Student: The target is a GlcG-related adenosylcobalamin biosynthesis protein from Pseudomonadota: MKLPATLAATALTLGLVAAPLQADEAPVTMNIKVMTLDTASRLAWATLEACREAGVNVAVTVVDRGGNTQVVLRDTLAVDLTLEISRQKAYTAMSFNGPLSEMEDRFTKPFQVGKVDGVVFSAGGLPIHAAGRIIGGIGVSGAPSGETDEMCARKGLDEIRMDLEMVQP

The starting nanobody, numbered sequentially along its chain, is: QVQLQESGGGLVQAGGSLRLSCAASGYMGDFPLTGWYRQAPGKEREFVAAILMFGNILYADSVKGRFTISRDNAKNTVYLQMNSLKPEDTAVYYCAAVRKEGGEWYDYWGQGTQVTVSS

Every structure and binding effect we discuss is computed, not measured.

What happens with phenylalanine in place of the binder's Leu58?

Tutor: The mutant is predicted to bind worse. Leu58, in CDR2, rests against the target's Val116. A rigid ring may fit poorly there, but the mutant cannot be placed reliably on the target. Leucine stays.

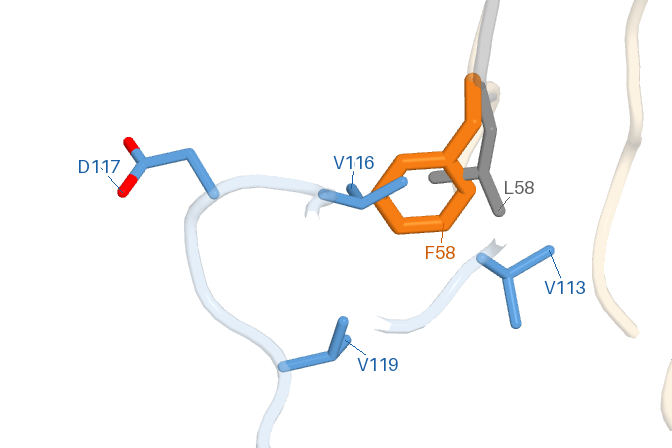
Phenylalanine (orange) in place of Leu58 (gray), overlaid on the earlier pose, with target Val113, Val116 and Val119 in blue. In every panel, a dashed line is a polar contact in that particular model; the description keeps to bonds found in a majority of the models.

Student: And alanine in place of Phe54?

Tutor: Computed binding goes up, and this becomes the working design. The CDR2 ring lay against target Arg65, Met94 and Ile134. Alanine touches Met94 and Ser95, and its backbone hydrogen-bonds to Arg65 and Ser95. The binder's Met53 also gains a backbone bond to Ser95 and contact with target Asn97, although its Asn56 stops packing against target Tyr91. Removing bulk probably lets the two backbones approach.

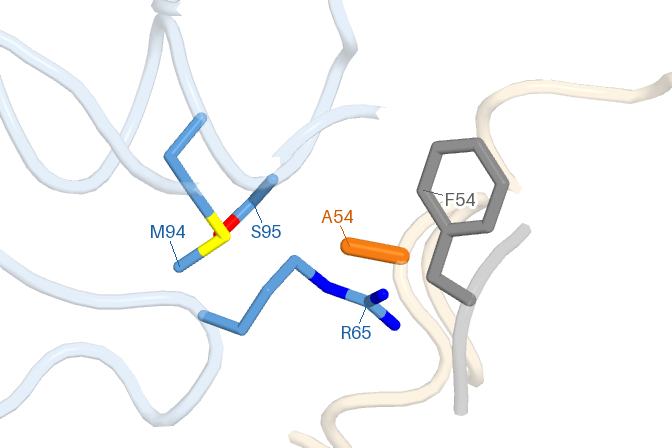
Alanine in place of Phe54, with the old binder overlaid on the new pose, beside target Arg65, Met94 and Ser95.

Student: What about alanine in place of Val98 with arginine in place of Lys100?

Tutor: That CDR3 pair underperforms in silico and is dropped. Val98 only grazes target Arg106, while Lys100 forms a salt bridge with target Glu102. The mutant's contacts are uncertain, and this comparison cannot separate the two mutations.

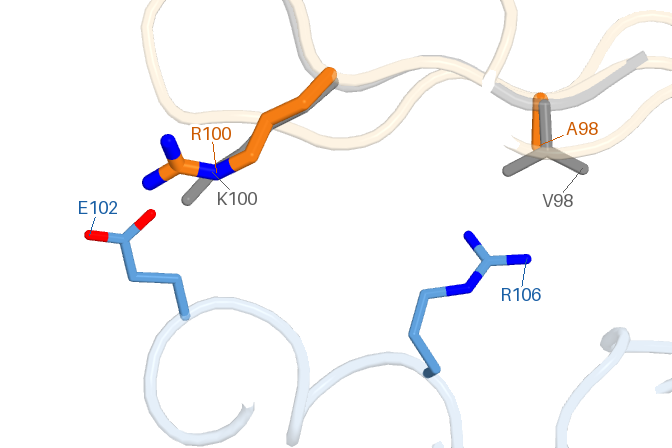
Alanine in place of Val98 and arginine in place of Lys100, overlaid on the earlier pose near target Glu102 and Arg106.

Student: Lysine in place of Leu33?

Tutor: It is a far poorer predicted binder. This CDR1 leucine sits against target Phe96. No dependable arrangement emerges for lysine, but burying a charge beside a hydrophobic surface is likely to be costly.

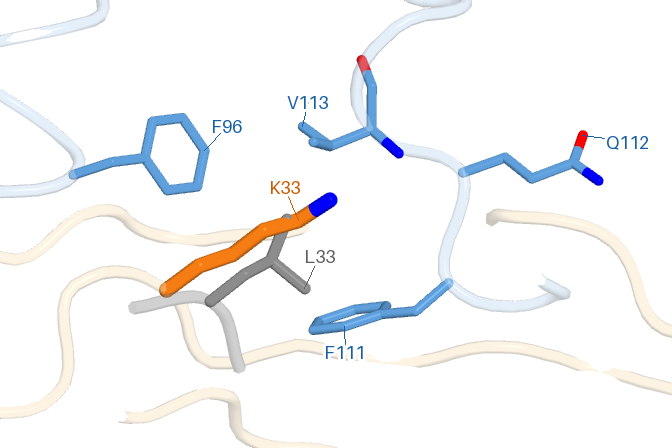
Lysine in place of Leu33, near target Phe96, Phe111 and Val113.

Student: How does leucine in place of Met53 fare?

Tutor: Computed binding goes down. Met53, in CDR2, bonds through its backbone to target Ser95 and leans on Asn97. Leucine is also hydrophobic, so shape may be the issue, though the mutant's structure is too uncertain to say.

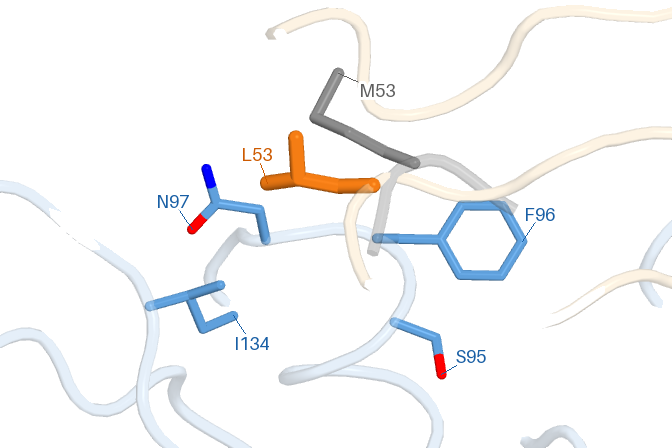
Leucine in place of Met53, near target Ser95, Phe96 and Asn97.

Student: Take isoleucine in place of Ala54, together with valine in place of Trp105.

Tutor: The combination is computed to be strongly unfavorable. Ala54 makes backbone bonds to target Arg65 and Ser95. Trp105, in CDR3, covers target Met103 and Arg106 and hydrogen-bonds to the backbone of Glu102. Isoleucine could crowd the first site, or valine could leave the second unfilled, but there is no trustworthy complex to decide from.

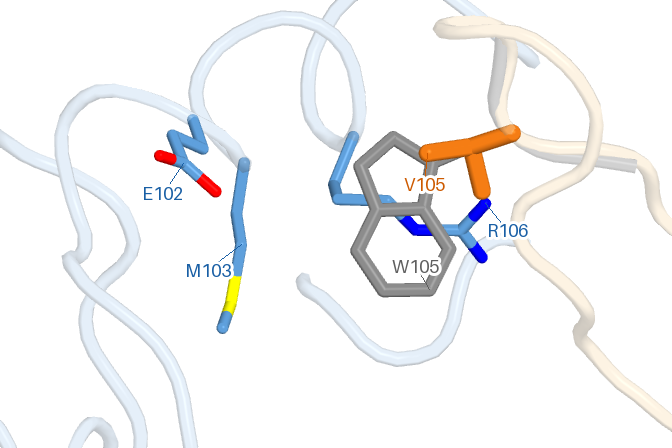
Valine in place of Trp105, overlaid on the earlier pose beside target Glu102, Met103 and Arg106.

Student: Glutamine in place of Asp107?

Tutor: This mutant is a poorer predicted binder. The CDR3 aspartate forms a salt bridge with target Arg106. Glutamine's contacts are unresolved, but a neutral amide cannot supply that charge pairing.

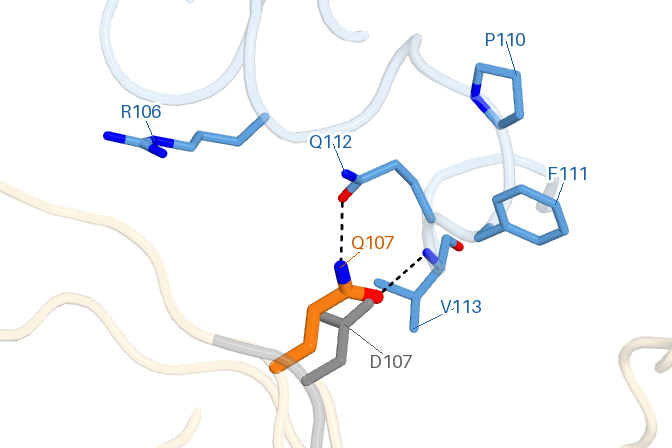
Glutamine in place of Asp107, near target Arg106, Pro110 and Phe111.

Student: What does valine in place of Leu58 do?

Tutor: Computed binding is essentially unchanged, so the working design keeps leucine. Leu58 by now touches target Tyr91 and Val116. Valine retains only Val116, and the binder's Trp109 loses contact with target Phe111. Given the phenylalanine result, a modest aliphatic side chain seems to suit this spot.

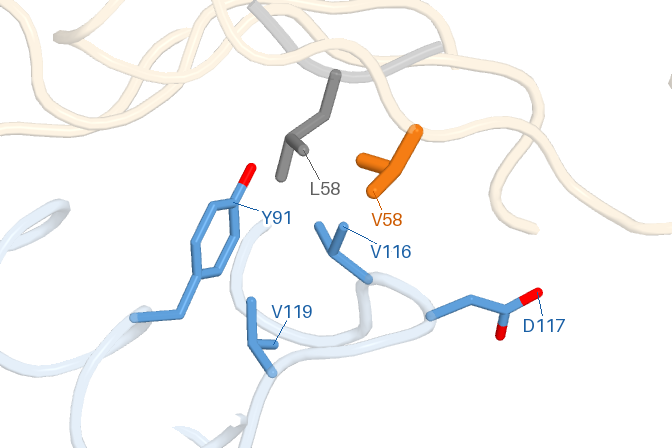
Valine in place of Leu58, near target Tyr91, Val116 and Val119.

Student: And serine in place of Asp107?

Tutor: It is predicted to bind much worse. Its placement is unclear, but like glutamine, serine removes the charge facing target Arg106. Both results suggest that the salt bridge matters.

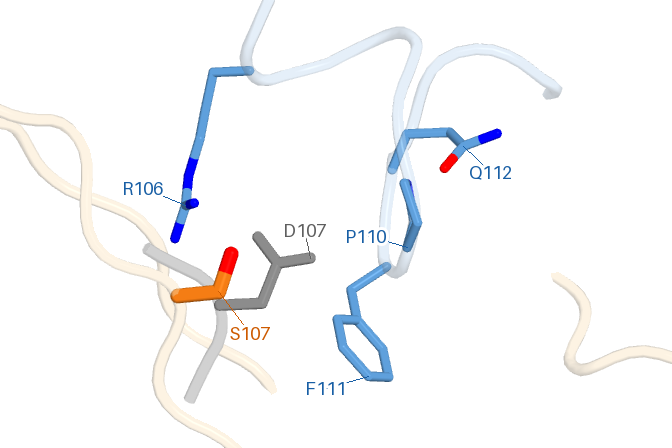
Serine in place of Asp107, near target Arg106, Pro110 and Phe111.

Student: Asparagine in place of Pro32?

Tutor: That mutant outperforms the working design in silico and replaces it. The CDR1 proline rested on target Phe96, whereas asparagine hydrogen-bonds to that residue's backbone. Its amide can donate a hydrogen bond, which proline cannot, and that plausibly explains the gain.

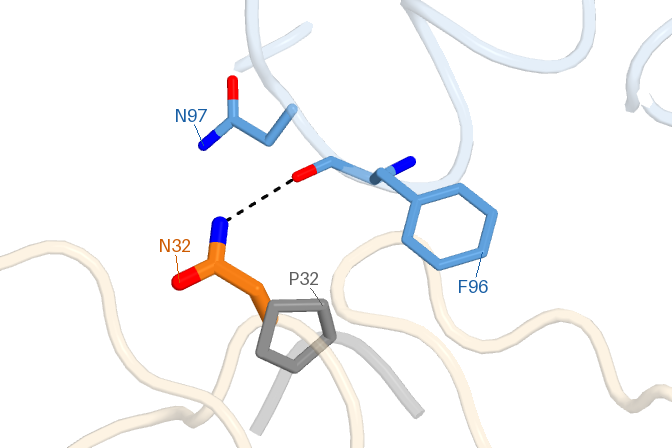
Asparagine in place of Pro32, beside target Phe96 and Asn97.

Student: How about tyrosine in place of both Ala54 and Trp105?

Tutor: Computed binding drops sharply, so neither is kept. Ala54 lies snugly against target Met94 and Ser95, and Trp105 against Met103 and Arg106, while the tyrosines cannot be positioned with confidence. A ring at binder position 54 may restore the crowding suspected with phenylalanine, but either mutation could be responsible.

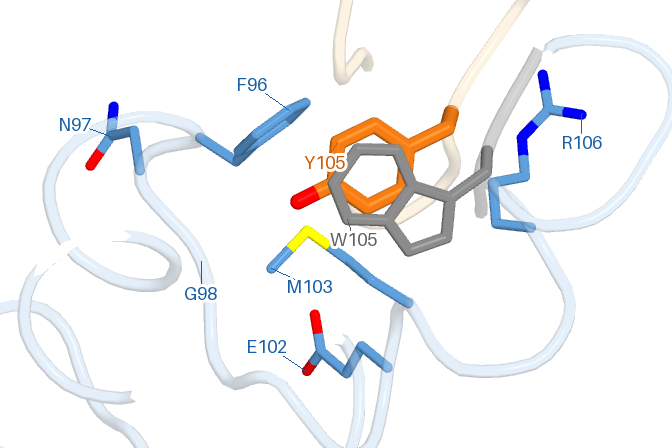
Tyrosine in place of Trp105, near target Glu102, Met103 and Arg106.

Student: Tyrosine in place of Lys100?

Tutor: The mutation is computed to be unfavorable. Tyrosine still touches target Glu102 but gives up lysine's salt bridge to it. A new contact between binder Leu58 and target Phe96 apparently does not compensate.

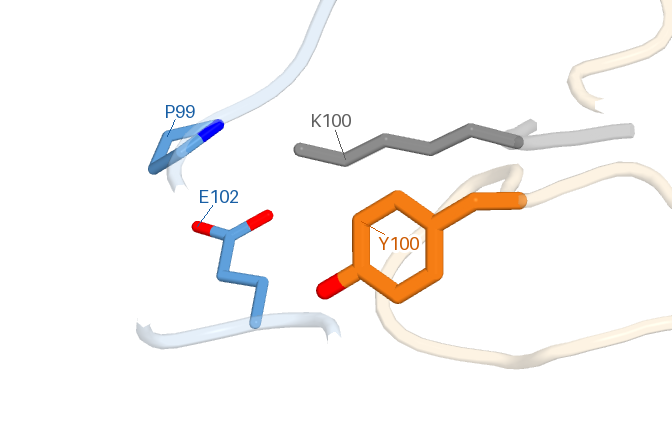
Tyrosine in place of Lys100, beside target Pro99 and Glu102.

Student: What comes of isoleucine in place of Thr34?

Tutor: It gives a better predicted binder and is carried forward. Neither residue at this CDR1 position makes lasting contact with the target. Elsewhere, binder Leu33 picks up packing against target Phe96, and binder Trp105 loses its hydrogen bond to Glu102. The effect may be indirect, through loop shape, but the contacts do not settle it.

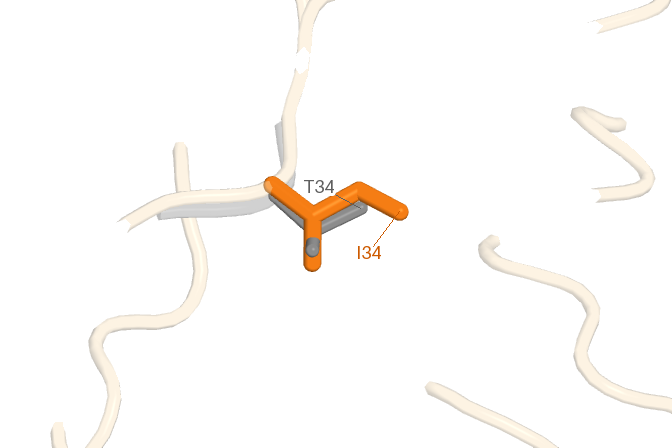
Isoleucine in place of Thr34, with no target residue close enough to draw.

Student: And isoleucine in place of Met53, plus arginine in place of Glu101?

Tutor: This mutant is predicted to bind better, and both mutations join the working design. Ile53 loses methionine's backbone bond to target Ser95, keeps contact with Asn97 and adds Phe96. Binder position 101, in CDR3, has no stable target contact before or after, and Trp105 stops packing against target Glu102. Isoleucine's branching may fit where leucine's did not, but the charge reversal could also contribute, so neither gets sole credit.

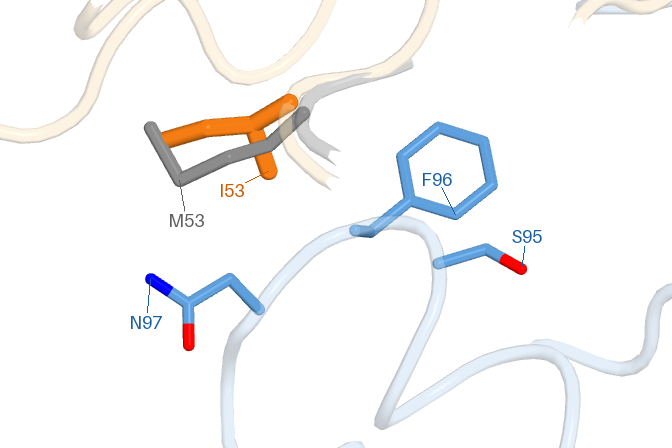
Isoleucine in place of Met53, beside target Ser95, Phe96 and Asn97.

Student: What about arginine in place of Lys100 on its own?

Tutor: It underperforms badly in silico, so lysine stays. Both residues form the salt bridge with target Glu102, but contacts shift elsewhere. Binder Ile53 trades target Phe96 and Asn97 for Ser95, and Leu33 leaves target Phe107, while binder Asn32 and Asn56 gain packing on target Phe96 and Tyr91, respectively. The larger arginine may nudge the whole binder, so charge alone seems insufficient.

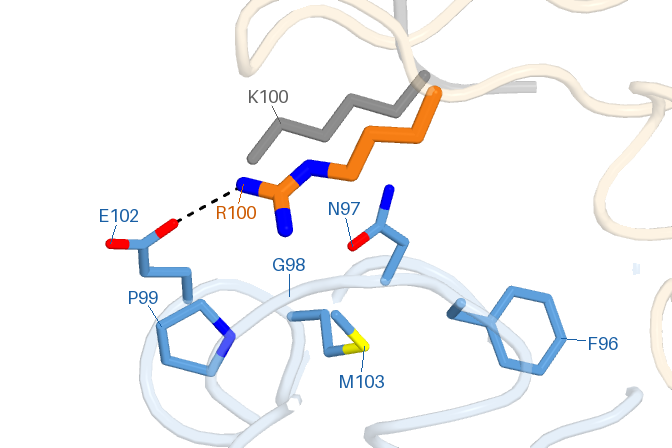
Arginine in place of Lys100, with the old binder overlaid on the new pose, near target Pro99, Glu102 and Met103.

Student: Which design comes out best overall?

Tutor: The one carrying Asn32, Ile34, Ile53, Ala54 and Arg101. It is a far better predicted binder than the start, with a confidently modelled interface: QVQLQESGGGLVQAGGSLRLSCAASGYMGDFNLIGWYRQAPGKEREFVAAILIAGNILYADSVKGRFTISRDNAKNTVYLQMNSLKPEDTAVYYCAAVRKRGGEWYDYWGQGTQVTVSS

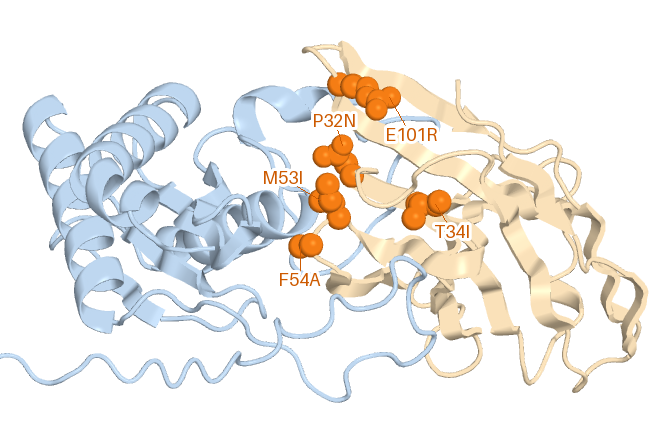
The final complex, with the target pale blue, the binder pale orange and the side chains that differ from the start as orange spheres.

Student: So what does this target want from a binder?

Tutor: The predictions favor hydrophobic cover for its exposed loops. Binder Tyr37, Ala96, Val98 and Trp109 gather around target Phe111, binder Leu33 meets target Phe107, and binder Phe47 and Leu58 cover target Val116.

Along the target's Met94 to Asn97, they favor close approach and hydrogen bonds to the backbone, using a small residue at binder position 54 and asparagine at 32. Isoleucine at 34 seems to help indirectly, while isoleucine at 53 is supported only alongside Arg101.

They also favor matched charges, with binder Lys100 facing target Glu102 and binder Asp107 facing target Arg106. The final model pairs framework Glu44 with target Lys109 too, though no mutant tests this.

The predictions argue against lysine at binder position 33, phenylalanine at 54 or 58, a neutral residue at 107, and tyrosine or even arginine at 100. Trp105 is best left against target Met103 and Arg106, although its replacements appear only alongside added bulk at 54.